# Reading a macro domain's binding site, one mutation at a time

A methionine stands out on this target: a long, flexible, greasy side chain on a helix, with a polar glutamine right beside it. Any binder that settles here has to deal with both. The target is a bacterial macro domain-containing protein, and macro domains are best known for binding ADP-ribose.

Target sequence: MSHANNIHLDLIIKCCLPTELEAQAIVIPTSSQGYMSQGTGALIKSLVGDEIEKEILEIAPLAIGSAAVTSVGNLEMFRKAIHVPNRLMDASPARIEHIRQSVRAGLVAAKMQGFESIVIPGPGPCANHISKKEIARAIIDEIRNFRESPPETVYLVDTNEIIVRNLEGFAFPQK

Starting binder: MTPEEEREQHRQEALQMRDRYLARYGNDPDRIIEIELRGTVLILYYENAAGDEIEIYITDVELN

A model of the two together, with the target as the first chain:
């Protein structure tokens, strides 16, 4: 099952903030509690205020393996946000299996919504105890193992250069 | 199995998954305005205080 299964997928890897890109949806790693307290969640909250967080808190807890779709307030580069829990408690360290579940949940939600393009950021500071190579492998594995039609374009982004280099290495292995 | 029996079976599966999800996670069932099972993905439709619909996709969740 080679590149033919990804004929409709443009995988684009960038070392940047997720808000420097334009796509139909932004994936937001979060806790089951729903707070937008770190990483991409905190970035979005700083730009649009608390309204999205309040919506998520009304429906919390969010199970790891689920995804919730909300507005993005007045941000112009995205149409929707896909909230994906990768940890139970807001201050808890993430586990690699939960990071994998969160990536898969984001892809399922994007497919169900019919999004053609999404931005998937790295898991955020909750994963600082996990090797950057393991994080990158987990993300690429989940995208490759996604057996249904993914969005046509998936942006993988992180500000950490080591994560980005490992993402590139796993996505585009060379001789 | 008839198409009607298949739809009813899918609805019963969705209701069972919803009940197990709620039992484990404690969300208010009165906030769920609709459910749908599409393949193996349970979709919960919530209504927030502003009247907006929020969709939750449940795919890889332990329900035991």
């Amino acid at each position: 099952m080679s590149h033919a299964n990804n004929i409709h997928l443009d995988l684009i890897i960038k070392c940047c903030l997720p808000t420097e890109l334009e796509a139909q949806a932004i994936v937001i790693p979060t806790s089951s509690q729903g707070y937008m307290s770190q990483g991409t969640g905190a970035l979005i909250k700083s730009l649009v205020g608390d309204e999205i967080e309040k919506e998520i808190l009304e429906i919390a807890p969010l199970a790891i393996g689920s995804a919730a779709v909300t507005s993005v307030g007045n941000l112009e580069m995205f149409r929707k946000a896909i909230h994906v829990p990768n940890r139970l408690m807001d201050a808890s360290p993430a586990r690699i299996e939960h990071i994998r579940q969160s990536v898969r949940a984001g892809l399922v939600a994007a497919k169900m919504q019919g999004f053609e393009s999404i931005v998937i950021p790295g898991p955020g500071p909750c994963a600082n105890h996990i090797s950057k190579k393991e994080i990158a492998r987990a993300i690429i594995d989940e995208i490759r193992n996604f057996r249904e039609s993914p969005p046509e374009t998936v942006y993988l982004v992180d500000t950490n250069e080591i994560i980005v280099r490992n993402l590139e290495g796993f996505a585009f292995p060379q001789k | 199995m008839t198409p009607e029996e298949e739809r009813e079976q899918h609805r019963q599966e969705a209701l069972q998954m919803r009940d197990r999800y709620l039992a484990r996670y404690g969300n208010d069932p009165d906030r769920i305005i609709e459910i749908e099972l599409r393949g193996t993905v349970l979709i919960l439709y919530y209504e927030n205080a502003a009247g907006d619909e929020i969709e939750i996709y449940i795919t890889d969740v332990e329900l035991n």

The methionine is the target's Met112, and its neighbor is Gln113. Around them lie a strand from Ser66 to Thr70, a loop from Ala60 to Gly65, and another helix carrying Glu55, Glu58 and Ile59. The starting binder is a 64-residue minibinder. Its Tyr57, on a strand, packs against Met112 and bonds to Gln113, while its first helix faces the loop.

Everything below is computed, not measured: the structures are models, and each change in binding is a structure prediction model's judgement of the interface. Each variant is built on the best design so far and compared with it.

## Arg38→Phe, Asn48→Tyr and Ala49→Tyr

Hey, Arg38→Phe with Asn48→Tyr and Ala49→Tyr: good idea or bad idea for binding?

Result: Bad idea; predicted binding drops, so the starting design stays. Arg38 packs on the target's Met112, Asn48 sits lightly near Glu55 and Glu58, and Ala49 offers a backbone hydrogen bond to Glu58. With three larger aromatic residues in place, the model finds no reliable placement for the binder. Crowding is a plausible reason, but the mutations can't be separated.

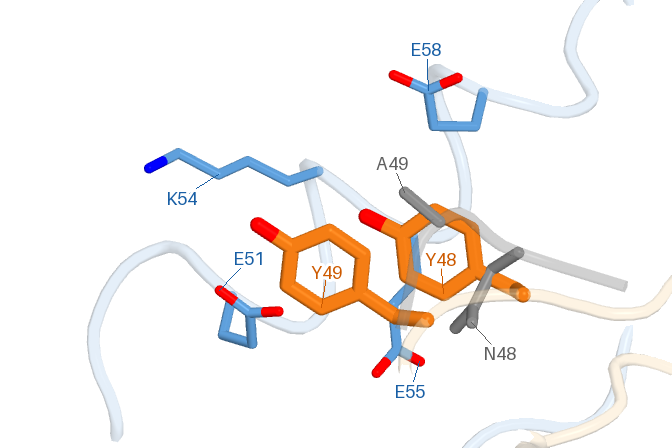
Asn48→Tyr and Ala49→Tyr beside the target's Glu51, Lys54, Glu55 and Glu58, with old side chains in gray, new ones in orange and target residues in blue. Throughout, dashed lines are the polar contacts of just the one model drawn; some don't hold up in repeat predictions, and the text doesn't count them.

## Glu53→Asp and Glu55→Ala

Is Glu53→Asp together with Glu55→Ala likely to strengthen binding?

Result: Yes, likely; predicted binding improves, and this pair is carried forward. Both residues are on the binder's third strand. Residue 53 has no steady contact before or after. Glu55 bonds to the target's Gln113 through its side chain; Ala55 gives that up but keeps the backbone pairing with Val69. The listed contacts show only losses, so they don't explain the gain. Perhaps holding a charged side chain here cost more than its bond returned.

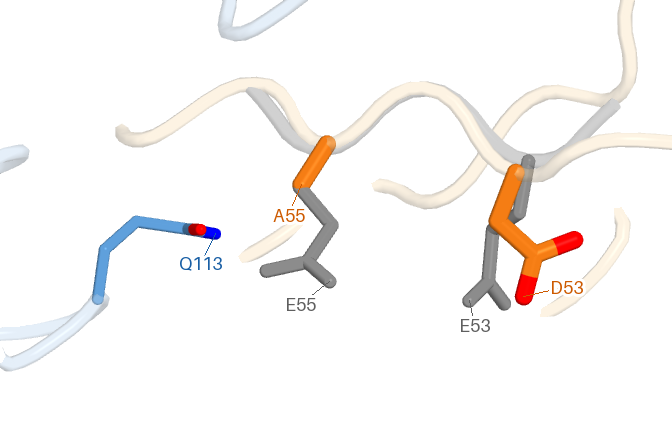
Glu55→Ala and Glu53→Asp, shown with the target's Gln113.

## Tyr57→Arg

I'm deciding whether to order the Tyr57→Arg variant of this binder. Does it bind the target better or worse than the best design so far?

Result: Worse; predicted binding drops sharply, and the mutation is dropped. Tyr57 pairs its backbone with the target's Ala67, packs on Val69, Ala109, Met112 and Gln113, and hydrogen-bonds to Gln113. With Arg57 the model no longer settles on a binding pose. A likely reason is that a positive charge suits this largely nonpolar patch poorly.

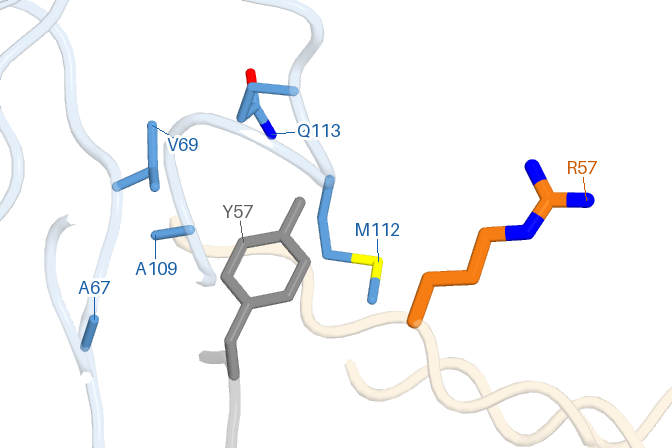
Tyr57→Arg laid onto the earlier design's pose, near the target's Ala67, Val69, Ala109, Met112 and Gln113.

## Tyr57→Trp, Ile58→Met and Thr59→Ala

Hey, Tyr57→Trp, Ile58→Met and Thr59→Ala: good idea or bad idea for binding?

Result: Bad idea; binding is predicted to fall a long way, and the best design stays put. These are three neighbors on one strand. Tyr57 is the main contact, Ile58 just grazes the target's Ser66, and Thr59 packs on Val108. The model can't place the variant dependably, so there are no new contacts to compare. Trp57 is aromatic but larger than tyrosine, which may be a problem, though any of the three could be to blame.

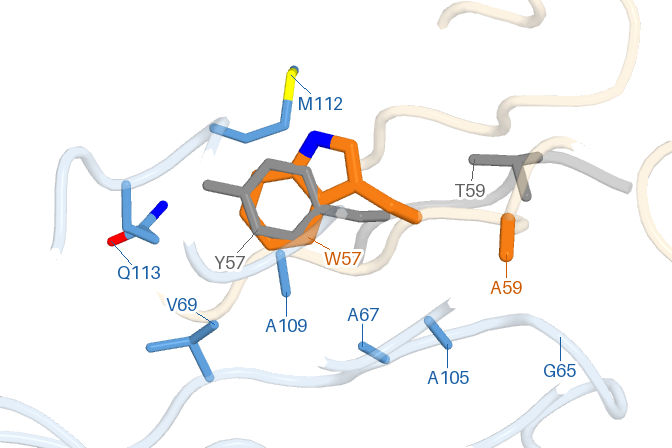
Tyr57→Trp and Thr59→Ala among the target's Gly65, Ala67, Val69, Ala105, Ala109, Met112 and Gln113.

## Tyr57→Glu

Is Tyr57→Glu likely to strengthen binding?

Result: No, it probably weakens it, and by a large margin in the prediction; Tyr57 stays. Glu57 keeps a surprising amount: the backbone pairing with the target's Ala67, packing on Ala109 and Met112, and a hydrogen bond to Gln113. It loses Val69, the binder shifts, and Tyr21 and Asn27 give up contacts with the loop. The likely trouble is a negative charge set against nonpolar side chains.

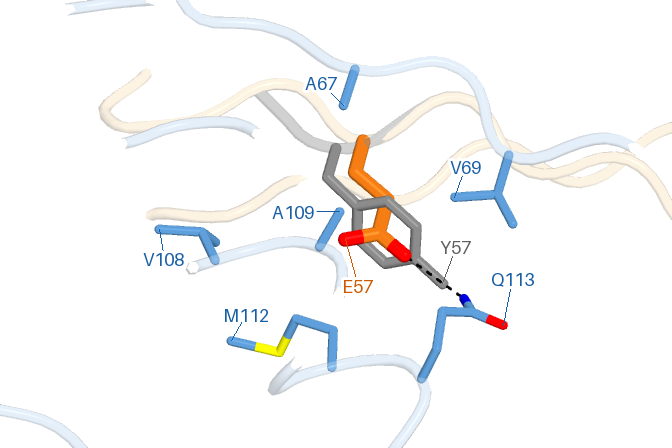
Tyr57→Glu with the target's Ala67, Val69, Val108, Ala109, Met112 and Gln113.

## Ile54→Thr and Val61→Ala

I'm deciding whether to order the Ile54→Thr, Val61→Ala variant of this binder. Does it bind the target better or worse than the best design so far?

Result: Worse; predicted binding drops, and neither mutation is kept. Ile54 packs on the target's Glu55, while Val61 packs on Ala63, Gly65 and Ser66. Thr54 makes only glancing contacts, and Ala61 makes no steady ones. Both changes trim greasy surface, which probably contributes, but the pair was tested only together.

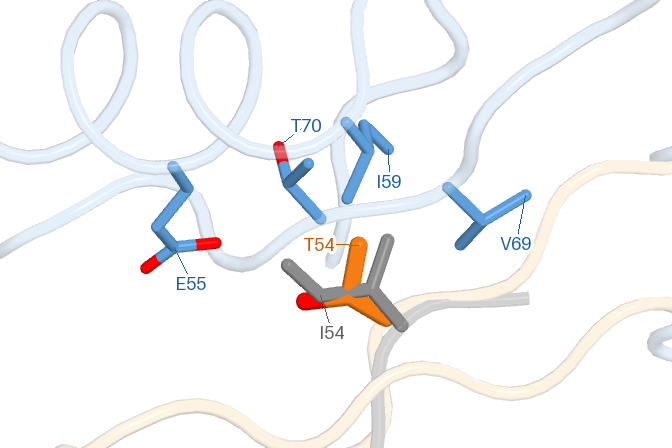
Ile54→Thr near the target's Glu55, Ile59, Val69 and Thr70.

## Gln12→Arg, Ile32→Thr and Arg38→Glu

Hey, Gln12→Arg, Ile32→Thr and Arg38→Glu: good idea or bad idea for binding?

Result: Good idea; predicted affinity rises by a large step, and all three mutations are carried forward. Residues 12 and 32 touch nothing steadily before or after, and Glu38 still packs on the target's Met112, as Arg38 did. The visible change is in the pose: the binder shifts, and Met17 on its first helix now packs on Leu62, Ala63 and Ser66. Tyr21, Tyr25 and Asn27 lose contacts in exchange. Nothing here shows which mutation matters.

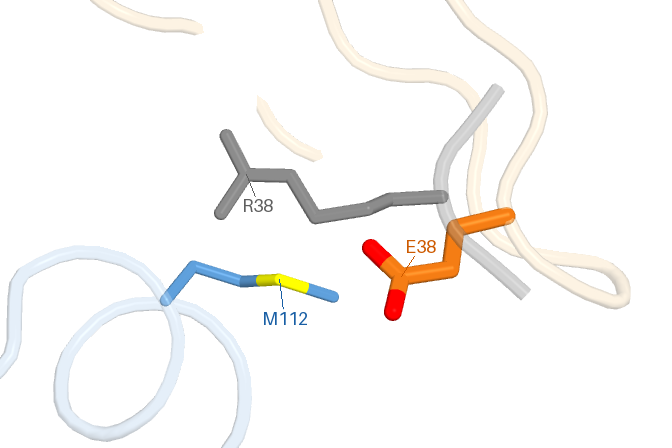
Arg38→Glu beside the target's Met112.

## Glu38→Ser, Asp53→Asn and Ala55→Val

Is the combination of Glu38→Ser, Asp53→Asn and Ala55→Val likely to strengthen binding?

Result: No, it probably weakens it, with a large predicted loss; the best design is unchanged. Ser38 only brushes the target's Met112. Asn53 no longer reaches Thr70 or Lys80, and it lacks the negative charge that could favor Lys80. Val55 keeps the backbone bond to Val69 and even packs on it. On the helix, Arg20 loses its contacts with Ile59. The blame can't be divided among the three.

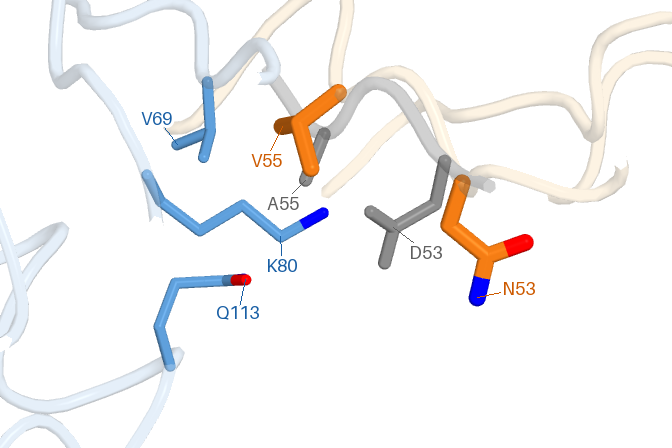
Ala55→Val and Asp53→Asn near the target's Val69, Lys80 and Gln113.

## Thr59→Trp

I'm deciding whether to order the Thr59→Trp variant of this binder. Does it bind the target better or worse than the best design so far?

Result: Worse; predicted binding drops sharply, and Thr59 stays. In the current pose Thr59 pairs its backbone with the target's Gly65, bonds to that glycine's backbone through its side chain, and packs on Val108. Trp59 packs on Gly65 and Ser66 but loses both hydrogen bonds and Val108. The binder shifts, and Arg20 lets go of Ile59. Tryptophan is probably too bulky for the place of a small threonine.

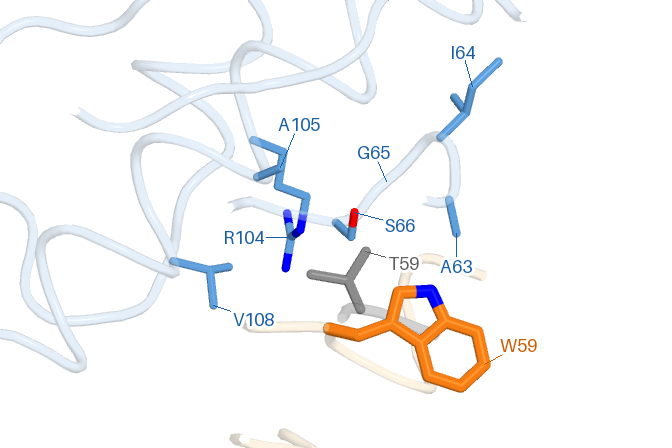
Thr59→Trp among the target's Ala63, Ile64, Gly65, Ser66, Arg104, Ala105 and Val108.

## Tyr25→Arg and Ala55→Leu

Hey, Tyr25→Arg with Ala55→Leu: good idea or bad idea for binding?

Result: Bad idea; binding is predicted to drop heavily, and both mutations are left behind. Tyr25, on the helix, only skims the target's Ile59, and Arg25 has no steady contact. Leu55 packs on Val69 but loses the backbone bond that Ala55 makes there. The pose also shifts. Leucine's extra bulk may disturb the strand pairing, although Arg25 could share the blame.

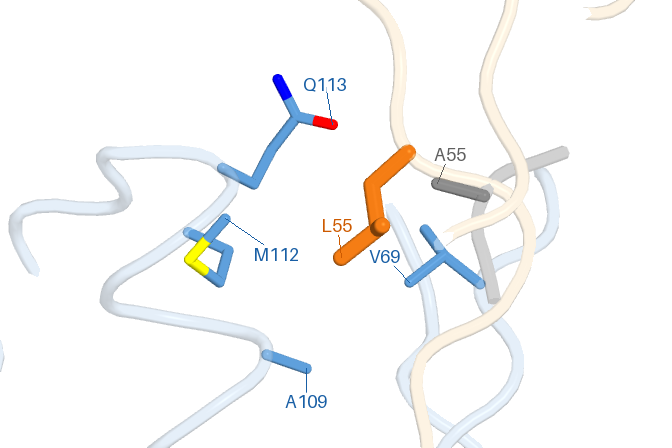
Ala55→Leu with the target's Val69, Ala109, Met112 and Gln113.

## Met17→Phe and Ile58→Leu

Is Met17→Phe plus Ile58→Leu likely to strengthen binding?

Result: No, it probably weakens it, and the predicted drop is large; the best design remains. Met17 packs on the target's Leu62, Ala63 and Ser66. Phe17 packs on Ile59, Pro61 and Leu62 instead, while Leu58 touches Ser66 more lightly than Ile58 does. Nearby, Arg20 loses packing on Ile59 and Ala60 and a bond to the backbone of Ala60. A bulky ring may displace its neighbors where methionine can flex, but the two mutations are not separated.

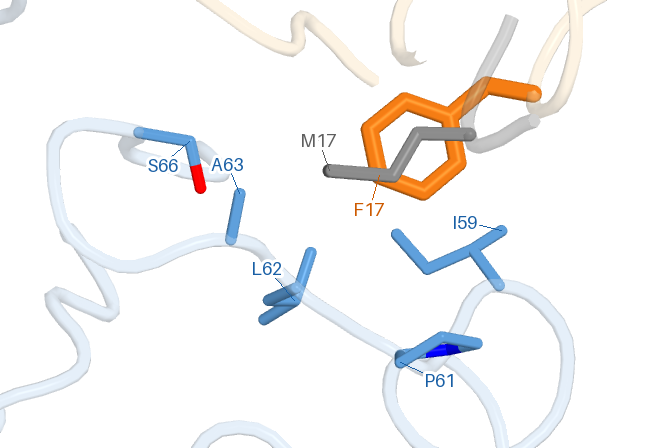
Met17→Phe near the target's Ile59, Pro61, Leu62, Ala63 and Ser66.

## Met17→Arg and Tyr57→Phe

I'm deciding whether to order the Met17→Arg, Tyr57→Phe variant of this binder. Does it bind the target better or worse than the best design so far?

Result: Worse; predicted binding falls a long way, and neither mutation is carried on. The model gives no trustworthy pose, so the new contacts are unknown. Arg17 puts a charge where Met17 has greasy packing, and Phe57 lacks the hydroxyl of Tyr57. Either could hurt, and this variant can't say which does.

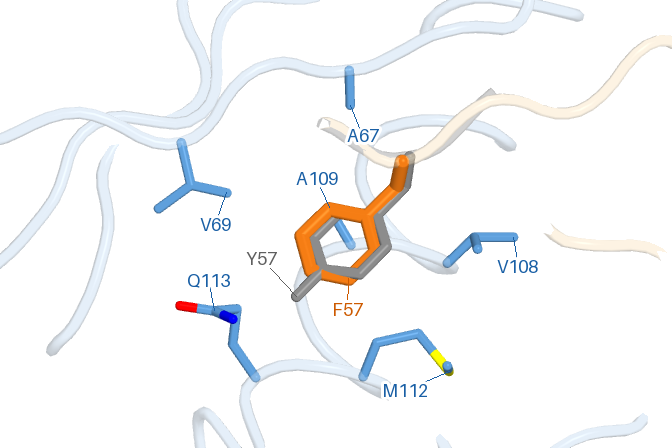
Tyr57→Phe with the target's Ala67, Val69, Val108, Ala109, Met112 and Gln113.

## Arg20→Tyr

Hey, Arg20→Tyr: good idea or bad idea for binding?

Result: Bad idea; predicted binding drops, and Arg20 stays. From the first helix, Arg20's side chain bonds to the backbone of the target's Ile59, Ala60 and Pro61, and packs on the first two. Tyr20 packs only on Pro61. Tyr21, Tyr25 and Arg31 pick up new polar contacts, but apparently not enough to compensate. Arginine can make several hydrogen bonds at once, more than tyrosine's single hydroxyl can readily replace.

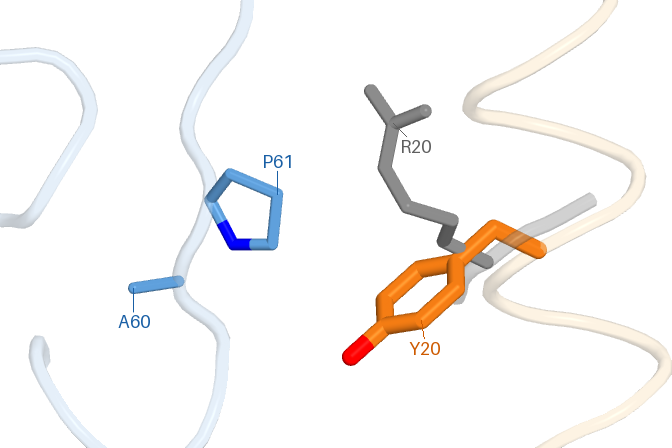
Arg20→Tyr, with the old binder laid onto the new pose, near the target's Ala60 and Pro61.

## Tyr25→Lys, Ile56→Phe and Tyr57→Arg

Is the set of Tyr25→Lys, Ile56→Phe and Tyr57→Arg likely to strengthen binding?

Result: No, it probably weakens it, with another large predicted loss; the best design holds. Tyr25 barely meets the target's Ile59, Ile56 packs on Ile59 and Ala68, and Tyr57 makes its usual broad contact. No dependable pose comes back for the variant. Arg57 was also predicted to be very harmful alone, in an earlier design, so it is a reasonable suspect. The other two remain unjudged.

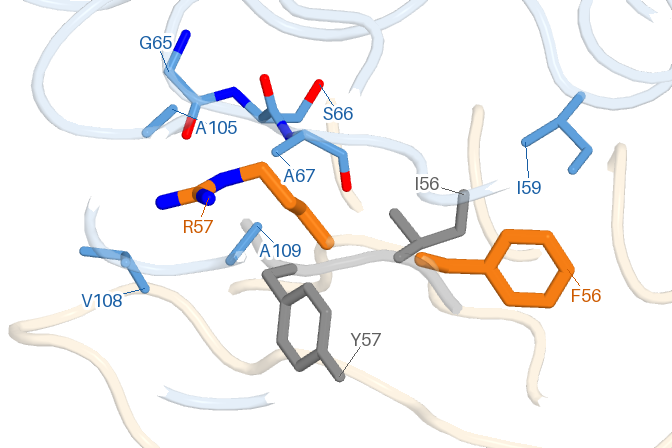
Tyr57→Arg and Ile56→Phe laid onto the earlier design's pose, near the target's Ile59, Gly65, Ser66, Ala67, Ala105, Val108 and Ala109.

## Ala55→Met

I'm deciding whether to order the Ala55→Met variant of this binder. Does it bind the target better or worse than the best design so far?

Result: Worse; predicted binding drops, and Ala55 is kept. Met55 preserves the backbone bond to the target's Val69 but adds no steady side-chain contact. Elsewhere, Arg20 trades Ile59 and Ala60 for Pro61, and Ile43 loses Met112. The added bulk may simply be unwelcome, though these modest shifts don't prove it.

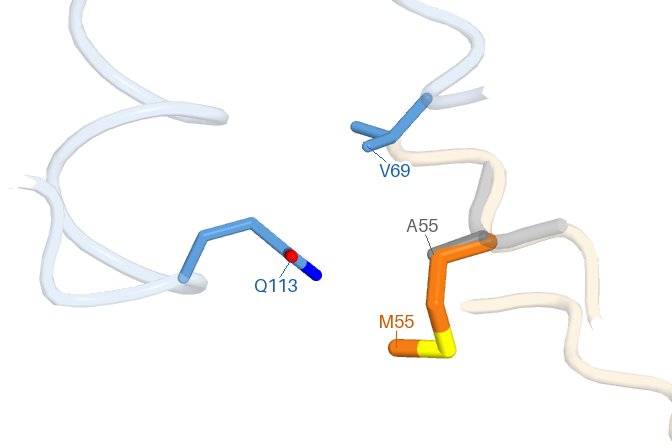
Ala55→Met beside the target's Val69 and Gln113.

## Tyr57→Ile

Hey, Tyr57→Ile: good idea or bad idea for binding?

Result: Bad idea; predicted binding drops, and Tyr57 stays again. Ile57 keeps the backbone pairing with the target's Ala67 and packing on Ala109. It loses Val69, Met112 and Gln113, including the hydrogen bond. Isoleucine is greasy enough for the patch, but it has neither the ring nor the hydroxyl, which likely explains the loss.

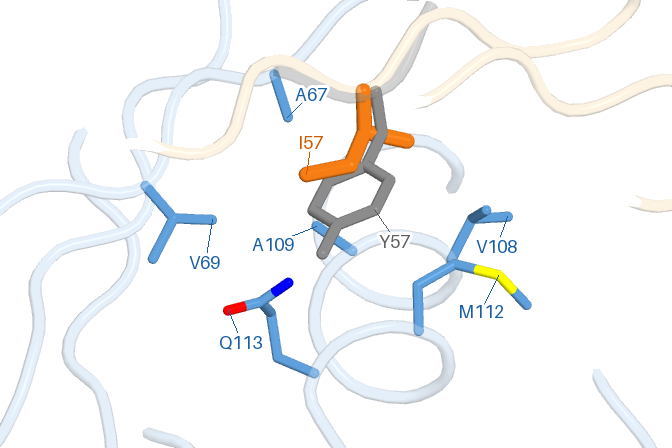
Tyr57→Ile with the target's Ala67, Val69, Val108, Ala109, Met112 and Gln113.

## Tyr21→Phe

Is Tyr21→Phe likely to strengthen binding?

Result: Yes, likely; predicted binding improves, and Phe21 is carried forward. In the current pose Tyr21 packs on the target's Ile59 from the first helix, and Phe21 does the same. Two contacts elsewhere are lost: Ile43 with Met112, and Ile54 with Glu55. The hydroxyl has no listed bond to the target in this pose, so removing it probably costs little and leaves a greasier face toward Ile59.

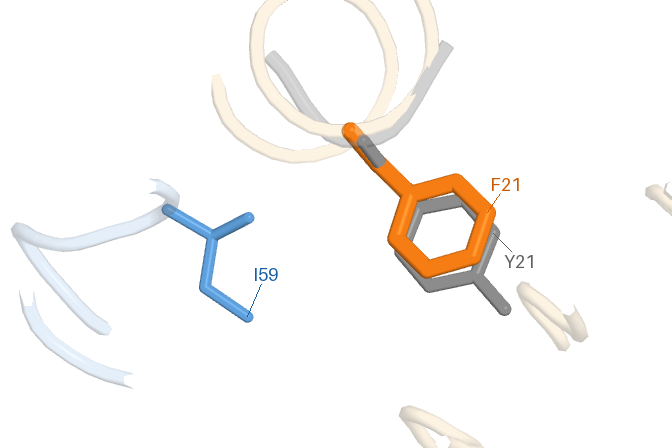
Tyr21→Phe beside the target's Ile59.

## Met17→Ile, Ile56→Val and Tyr57→Ser

I'm deciding whether to order the Met17→Ile, Ile56→Val, Tyr57→Ser variant of this binder. Does it bind the target better or worse than the best design so far?

Result: Worse; predicted binding drops sharply, and all three mutations are dropped. Ile17 keeps the target's Leu62 but loses Ala63 and Ser66. Val56 keeps Ala68 but loses Ile59. Ser57 is left with only its backbone bond to Ala67. Each new side chain is smaller or shorter, so lost packing is the likely theme, with no way to apportion it.

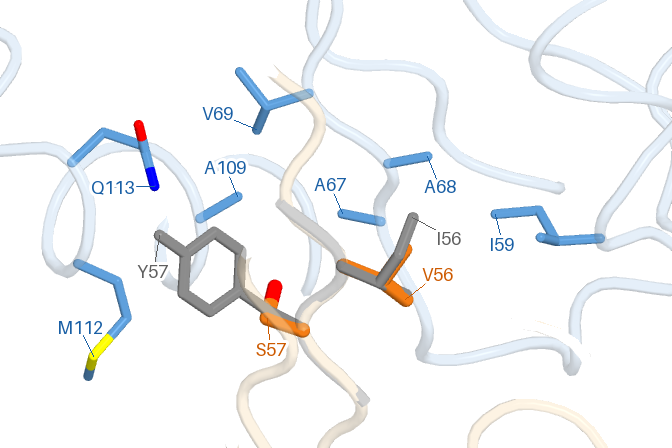
Tyr57→Ser and Ile56→Val among the target's Ile59, Ala67, Ala68, Val69, Ala109, Met112 and Gln113.

## Glu38→Val

Hey, Glu38→Val: good idea or bad idea for binding?

Result: Neither, really. Predicted binding holds steady, and the best design keeps Glu38. Glu38 packs on the target's Met112, while Val38 has no steady contact. That contact probably contributes little, since losing it changes so little.

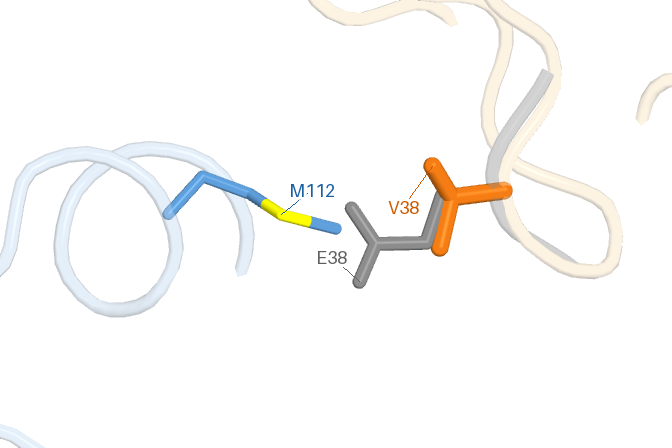
Glu38→Val beside the target's Met112.

## The best design

The overall best is the design that gained Phe21. It also carries Arg12, Thr32, Glu38, Asp53 and Ala55, and its predicted binding is far better than the starting binder's.

Final design: MTPEEEREQHRREALQMRDRFLARYGNDPDRTIEIELEGTVLILYYENAAGDDIAIYITDVELN

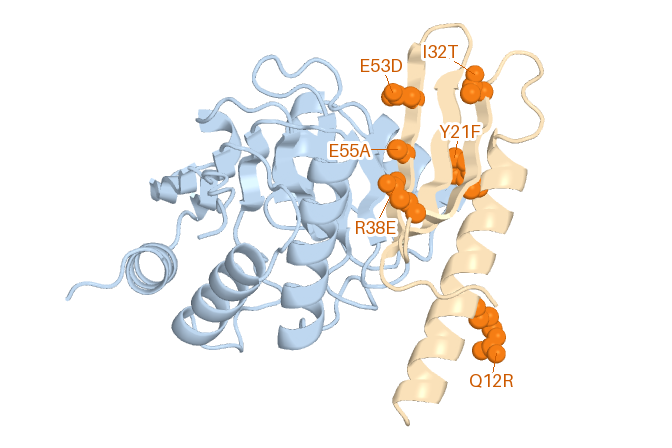
The whole final complex, with the target in pale blue, the binder in pale orange and the side chains that differ from the start as orange spheres.

## What this target wants from a binder

The predictions favor a tyrosine at binder position 57 above all. It covers the target's Val69, Ala109 and Met112 and bonds to Gln113. Arginine, glutamate and isoleucine each lose when tried alone, so neither charge nor grease by itself is enough. Tryptophan, phenylalanine and serine also lose, but only in company.

Next to it, keep position 55 small. Alanine arrived in a winning pair, and methionine alone weakens predicted binding; valine and leucine fall in losing combinations. At 59, threonine suits the target's Gly65 and Val108, and tryptophan should be avoided. An aspartate at 53 can pair with the target's Lys80, though its own value was never isolated.

On the first helix, the predictions favor a long arginine at 20 to bond with the backbone of the target's Ile59, Ala60 and Pro61, and a phenylalanine at 21 against Ile59. A flexible methionine at 17 fits Leu62, Ala63 and Ser66; its replacements all lose, but always alongside other mutations. Keeping greasy residues at 54, 56 and 61 looks sensible on the same limited evidence.

Position 38 is more forgiving: glutamate and valine come out level. Effort is better spent protecting Tyr57, the strand pairing around it and Arg20's grip on the loop.